# Designing a minibinder against a winged helix-turn-helix protein from an unclassified Streptomyces

Target sequence: MQAQMAQRMQDKREVWCLYVCIIPGRVAEWPEHYWPASHRGIPTIGQRGRVLKKLGYRRTLGAEPWDWQETEGRGGRVKLFASTEVIADA

Starting binder sequence: SDYLFDLEEGVKEISREYGINLKTSEVTLKSAREKILDGILHTALKIEADDGTKFTLYVAEDGPDILVKVVPGWKNQ

Computed backbone of the complex, before any changes:
Amino acid sequence: MQAQMAQRMQDKREVWCLYVCIIPGRVAEWPEHYWPASHRGIPTIGQRGRVLKKLGYRRTLGAEPWDWQETEGRGGRVKLFASTEVIADA
Amino acid sequence: SDYLFDLEEGVKEISREYGINLKTSEVTLKSAREKILDGILHTALKIEADDGTKFTLYVAEDGPDILVKVVPGWKNQ
């Protein structure tokens, strides 16, 4: 099972969102957390880990780096996307 | 190596291809399966919009690029 962290638009501002992909499932109902628009920088590995625990999950690959991808958005902007393997906390 | 990509980009491509305004919050992801097509590893994502319309997203990594292709319906469930 996987968790993802992506940039989303909220009130014309990019914010970080971390969510757990439940498949099959309605995307709107996936466990999720939004950092506030005032949050500066990329959420740290520790911040992401604490959010996952709050959502009821933990990483199966503990100390390993998250998998990062970058794409080019409209207007040539860099968009960042991260993923990791997770399991439900028993 | 998995279906992991920004779903918002895939939903935008569906919207563009079919001339609709579909939001990520309005879809259900039914399955994600790996397929090797023409020697390249793809992820096939079966998506259903809230109105019941079905799409398949094929996603592949090609070096630094992410390839996304949208087709109507589901062939294999």

All structures and outcomes here were computed, and none was tested experimentally.

Candidate 1 made the replacements Y3H+L29K in the starting design, the initial running best. The binder's helical Y3 had rested against target C21, while L29, on its first strand, lay against target I23 and W30 and made a backbone hydrogen bond with G25. Predicted affinity stood far below that of the running best. No reliable binding mode emerged, perhaps because charged lysine suited those hydrophobic neighbors poorly.

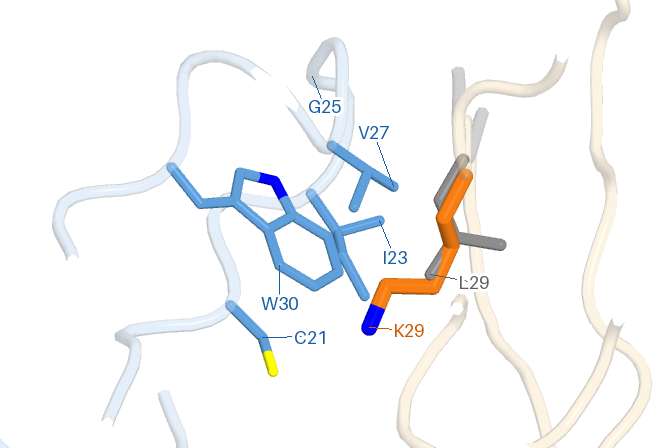
L29K overlaid on the earlier pose near I23, G25 and W30, with the old side chain gray, the new one orange and target residues blue. Throughout, dashed lines are the polar contacts of just the one model drawn; a bond that most other predictions lack is treated as absent in the text.

Candidate 2 was T28S+L29H. Binder T28 had contacted target G25 and R26, next to L29's patch. The pair appeared highly detrimental to predicted binding, and the binder's placement became uncertain. Serine lacks threonine's methyl group and histidine is more polar than leucine, so either could have weakened the packing.

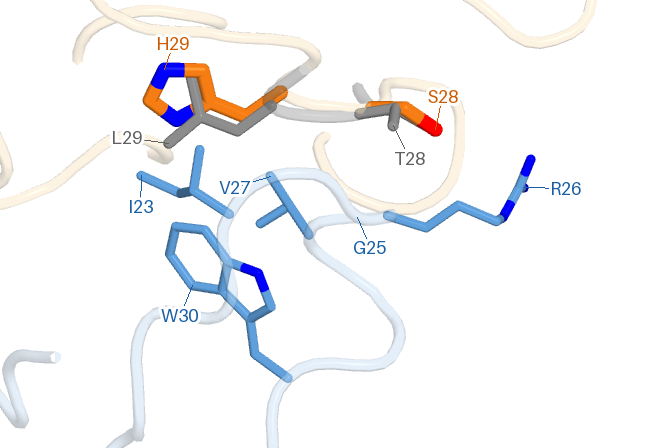
T28S and L29H beside target I23, G25, R26 and W30.

Candidate 3 was L4H+L7F, both in the binder's first helix. L4 had grazed target Q2, Q69, F81 and S83, and L7 had grazed target V27 and W30. The variant was predicted to bind more loosely. H4 settled against target Q69 and F81, and F7 against Y19, V27 and W30, but binder T24 lost target V27. The rings may have nudged the binder out of position.

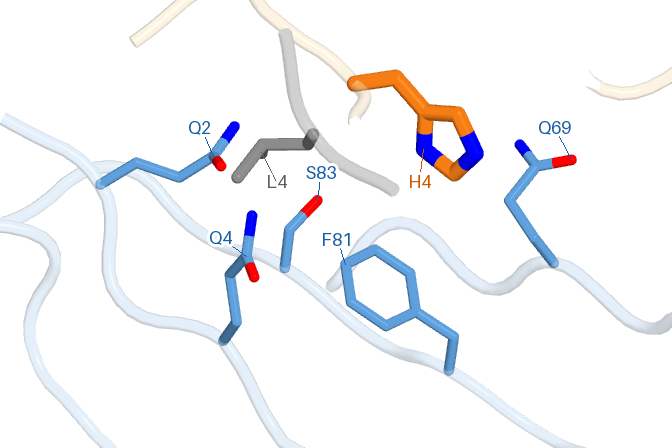
L4H among target Q2, Q4, Q69, F81 and S83.

Candidate 4 was E8R+L29D. The binder's helical E8 had lightly touched target Q7, R8 and K79, and L29 had covered I23 and W30. Against the running best, the pair likely lost heavily on predicted binding. No convincing complex formed. Aspartate would put a charge on a hydrophobic patch, and arginine would face two positive side chains.

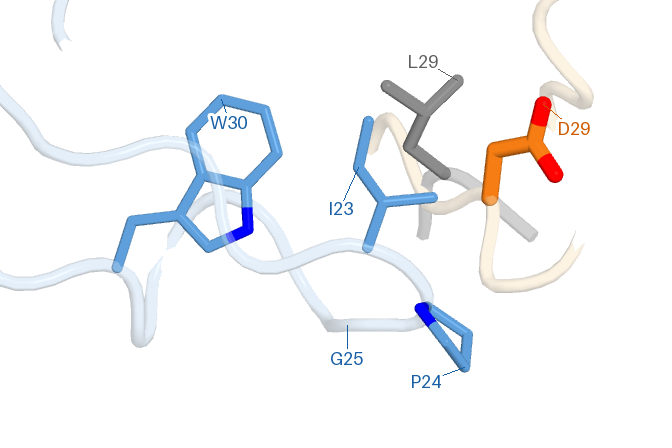
L29D overlaid on the earlier pose near target I23, G25 and W30.

Candidate 5 was V27L+A32Q, on the binder's first strand. Binder V27 had met target V27 through both packing and a backbone hydrogen bond, and A32 had brushed target I23. Predicted affinity stood about level with that of the running best, which was retained. L27 kept the hydrogen bond but not the packing, while Q32 reached I23, possibly compensating.

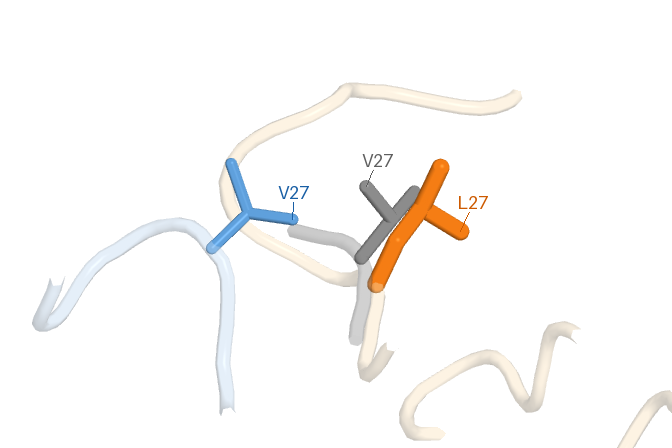
Binder V27L opposite target V27.

Candidate 6 was E9D+L29G. The binder's helical E9 had formed a salt bridge with target K79, and L29 had sat on I23 and W30. The pair appeared severely detrimental to modelled binding, with no dependable pose. Aspartate keeps the charge with less reach, whereas glycine removes the side chain and loosens a strand, making L29G the likelier cause.

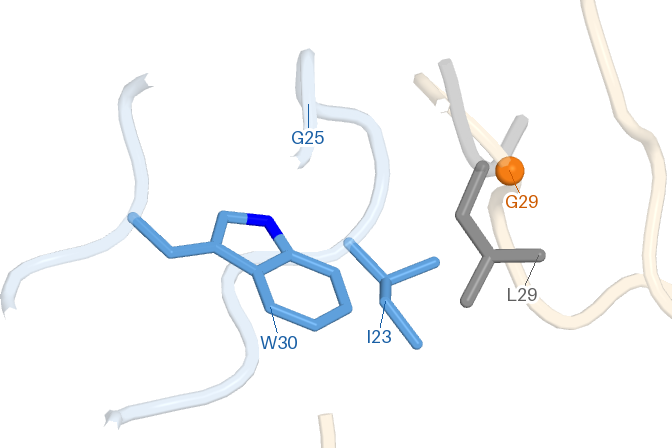
L29G overlaid on the earlier pose near target I23, G25 and W30.

Candidate 7 was L29Q+S31P. Binder L29 had packed against target I23 and W30, and S31, further along the strand, had skimmed I23. The variant was expected to bind far more loosely. It could not be placed reliably. Glutamine is polar, and proline lacks the backbone NH that strands use for pairing, so both were suspects.

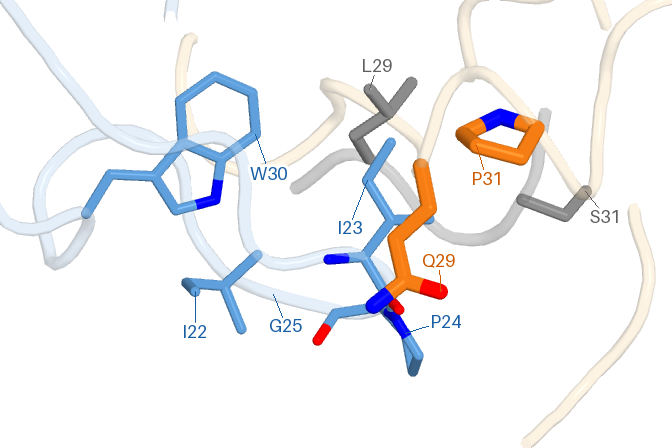
L29Q and S31P overlaid on the earlier pose near target I23, G25 and W30.

Candidate 8 was D6L+S31E. The binder's helical D6 had leaned on target F81, and S31 had just reached I23. The pair likely lost to the running best by a wide margin in predicted binding. No trustworthy pose resulted. The old contacts did not explain this well, since leucine would ordinarily suit a phenylalanine neighbor.

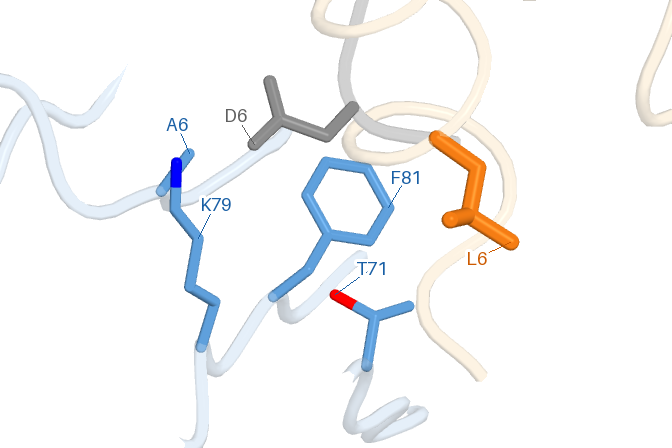
D6L overlaid on the earlier pose near target K79 and F81.

Candidate 9 was L7F+A32F. Binder L7 had made slight contact with target V27 and W30, and A32 with I23. Predicted affinity fell below that of the running best. Both rings packed against those neighbors, but binder T24 again lost target V27. Seeing this twice with L7F suggested that phenylalanine was too bulky here.

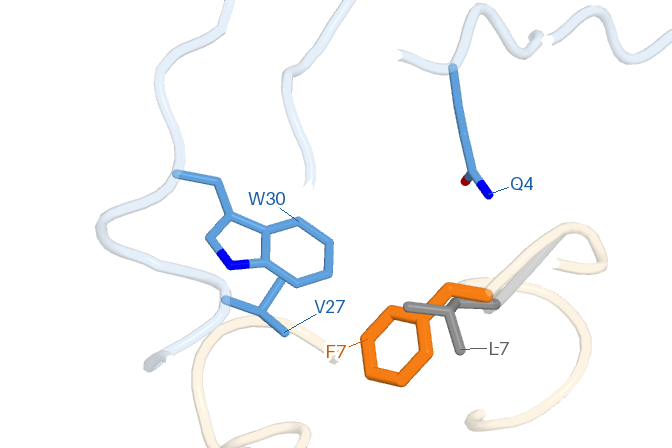
L7F near target Q4, V27 and W30.

Candidate 10 was L7I+E9L. Binder L7 had sat at the edge of target V27 and W30, and E9 had paired with K79. The replacements appeared beneficial to predicted binding, and this became the running best. I7 packed against target V27, while L9 only grazed T71. Isoleucine may have improved the fit without a ring's bulk, and the salt bridge seemed dispensable.

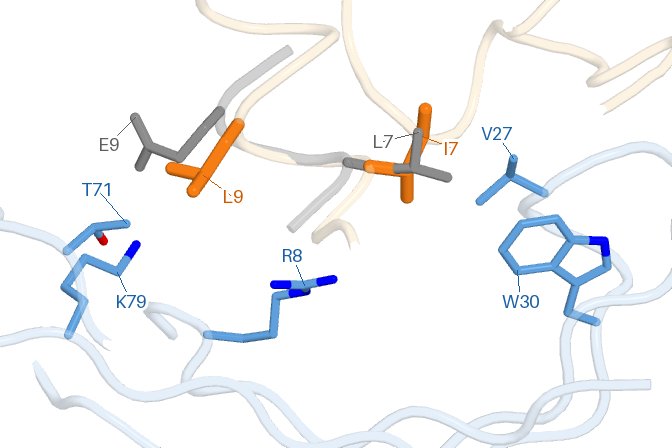
L7I and E9L with target V27, W30, T71 and K79.

Candidate 11 was Y3R+E8I. In the new running best, binder Y3 lay against target C21 and I23, and E8 formed a salt bridge with target R8. The variant was predicted to bind much more loosely. Binder R3 touched C21 and W30 and hydrogen-bonded to Q4 but left I23, while I8 had no lasting contact. Losing the ring, the charge pair or both probably outweighed the new contacts.

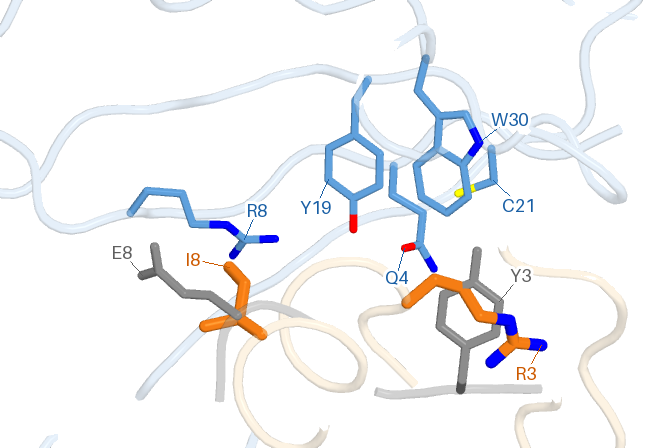
Y3R and E8I near target R8, C21 and W30, with the old binder overlaid on the new pose.

Candidate 12 was F5T+L29Y. The binder's helical F5 had brushed target Q4 and F81, and L29 still covered I23 and W30. Against the running best, the pair likely lost on predicted binding. T5 grazed target R8. Y29 kept leucine's contacts and added target V27, which binder T24 and V27 stopped packing against. Tyrosine seemed hydrophobic enough to hold the site but may have crowded it.

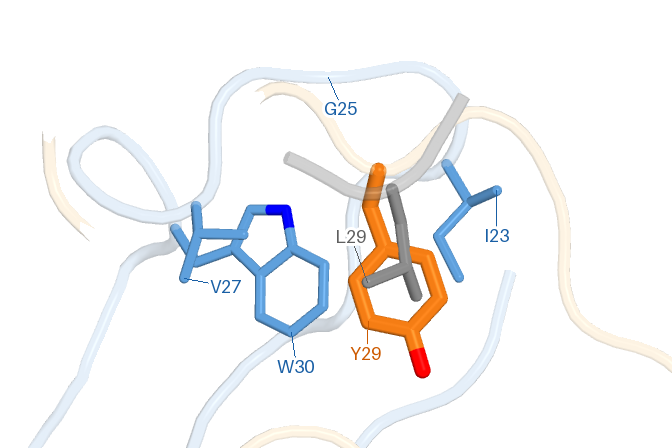
L29Y among target I23, G25, V27 and W30.

Candidate 13 was L45F+L67I, on the binder's second and fourth strands, where neither residue had consistently touched the target. Predicted affinity rose above that of the running best, and both replacements were kept. The new side chains also stayed off the target, although binder L4 gained a backbone hydrogen bond to target Y19. Altered packing within the binder may have repositioned its helix.

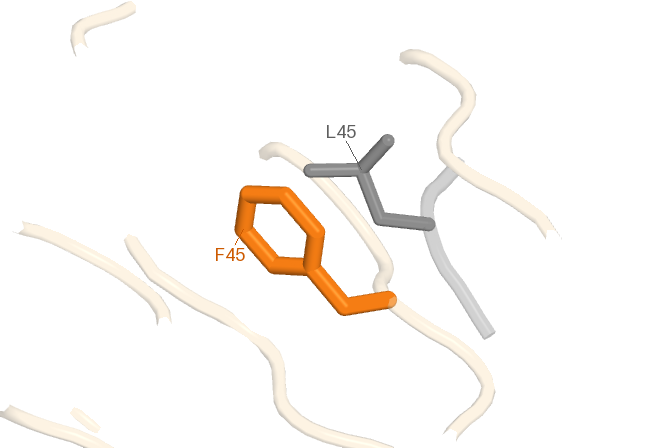
L45F, with no target residue near enough to draw.

Candidate 14 was E26D+E61T. The binder's loop residue E26 had skimmed target R26, and E61, on the third strand, had packed and hydrogen-bonded with target T71. The pair appeared largely inconsequential for predicted binding and was not kept. D26 formed a salt bridge with R26, and T61 made backbone hydrogen bonds with T71 and E72. Such polar contacts may barely repay the cost of displacing water.

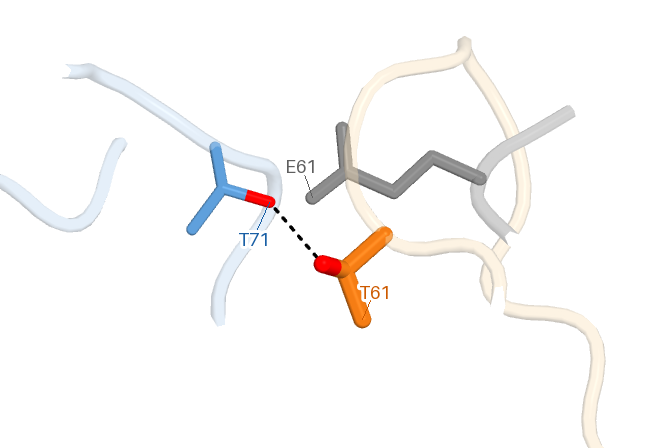
E61T beside target T71.

Candidate 15 was E8F+V27I. Binder E8 had paired with target R8, and binder V27 had packed and hydrogen-bonded with target V27. The variant was predicted to bind about as before, so the running best stayed. I27 preserved both interactions, while F8 found no stable partner. The R8 salt bridge thus seemed optional, pointing tentatively to Y3R in candidate 11.

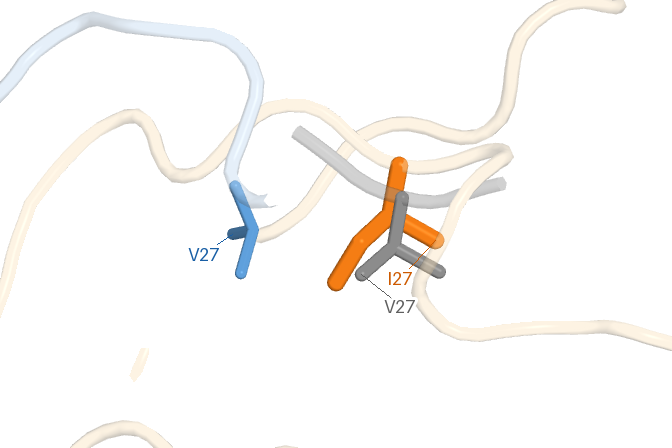
Binder V27I opposite target V27.

Candidate 16 was Y3F+D50Q. Binder Y3 had contacted target Q4, C21 and I23, and the loop residue D50 had formed a salt bridge with target R26. The pair likely lost to the running best on predicted binding. F3 kept tyrosine's contacts, but Q50 disengaged, and binder S25 lost its backbone hydrogen bond to R26. The missing negative charge was the more plausible cause.

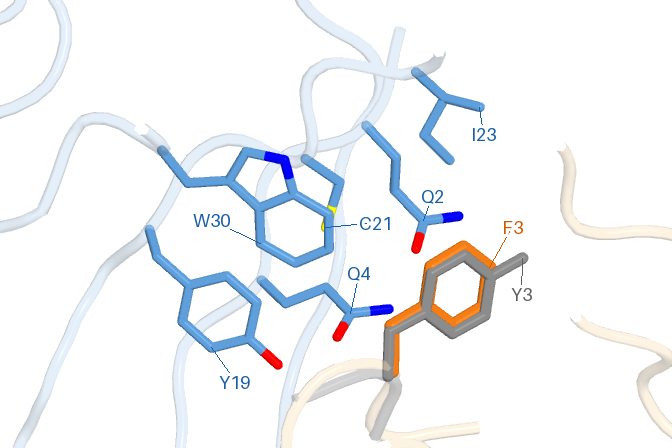
Y3F near target Q4, C21 and I23.

Candidate 17 was L9E+K30Y. Binder L9 had no persistent target contact, and K30, on the first strand, had grazed target I23 and P24. Predicted affinity stood above that of the running best, and both replacements were kept. The restored E9 stayed off the target, Y30 packed against target P24, and binder P64 reached target E72. Aromatic rings pack well on proline, so K30Y probably helped, though it was never tried alone.

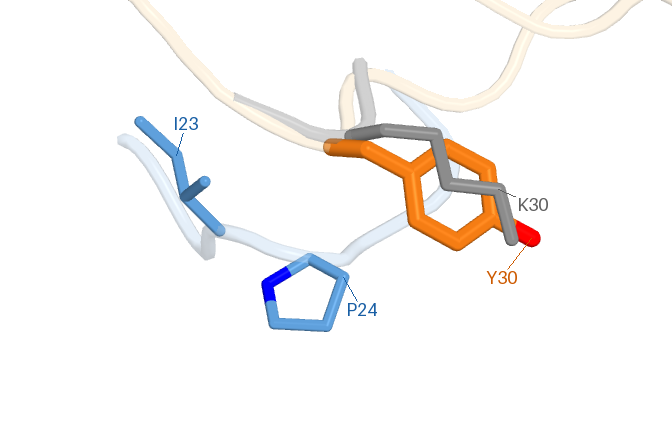
K30Y beside target I23 and P24.

Candidate 17 was the best design overall, carrying L7I+K30Y+L45F+L67I relative to the start. It was predicted to bind far better, with a confidently modelled interface.

Final binder sequence: SDYLFDIEEGVKEISREYGINLKTSEVTLYSAREKILDGILHTAFKIEADDGTKFTLYVAEDGPDIIVKVVPGWKNQ

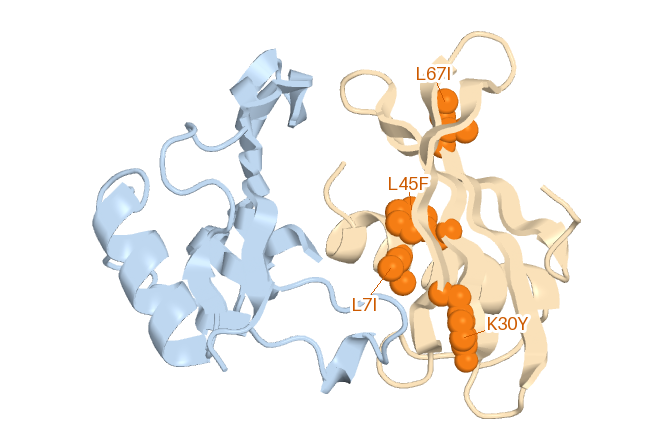
The final complex, with the target pale blue, the binder pale orange and side chains that differ from the start as orange spheres.

The predictions favored a binder whose first strand followed the target's loop and adjoining helix, with backbone hydrogen bonds from binder positions 27 and 29 to target V27 and G25. Leucine at 29, against target I23 and W30, seemed central: every candidate replacing it fared worse, least so with tyrosine. Position 27 accepted valine, isoleucine or leucine. The preferred designs also had an aromatic ring at 3 against target C21 and I23, isoleucine at 7, tyrosine at 30 against target P24, and aspartate at 50 facing target R26. The salt bridges from positions 8 and 9 looked less important, and packing within the binder at 45 and 67 seemed to matter.

The predictions argued against charged or strongly polar residues or glycine at 29, phenylalanine at 7, arginine at 3 and loss of the charge at 50. Because replacements always came in pairs, each of these preferences remained an inference.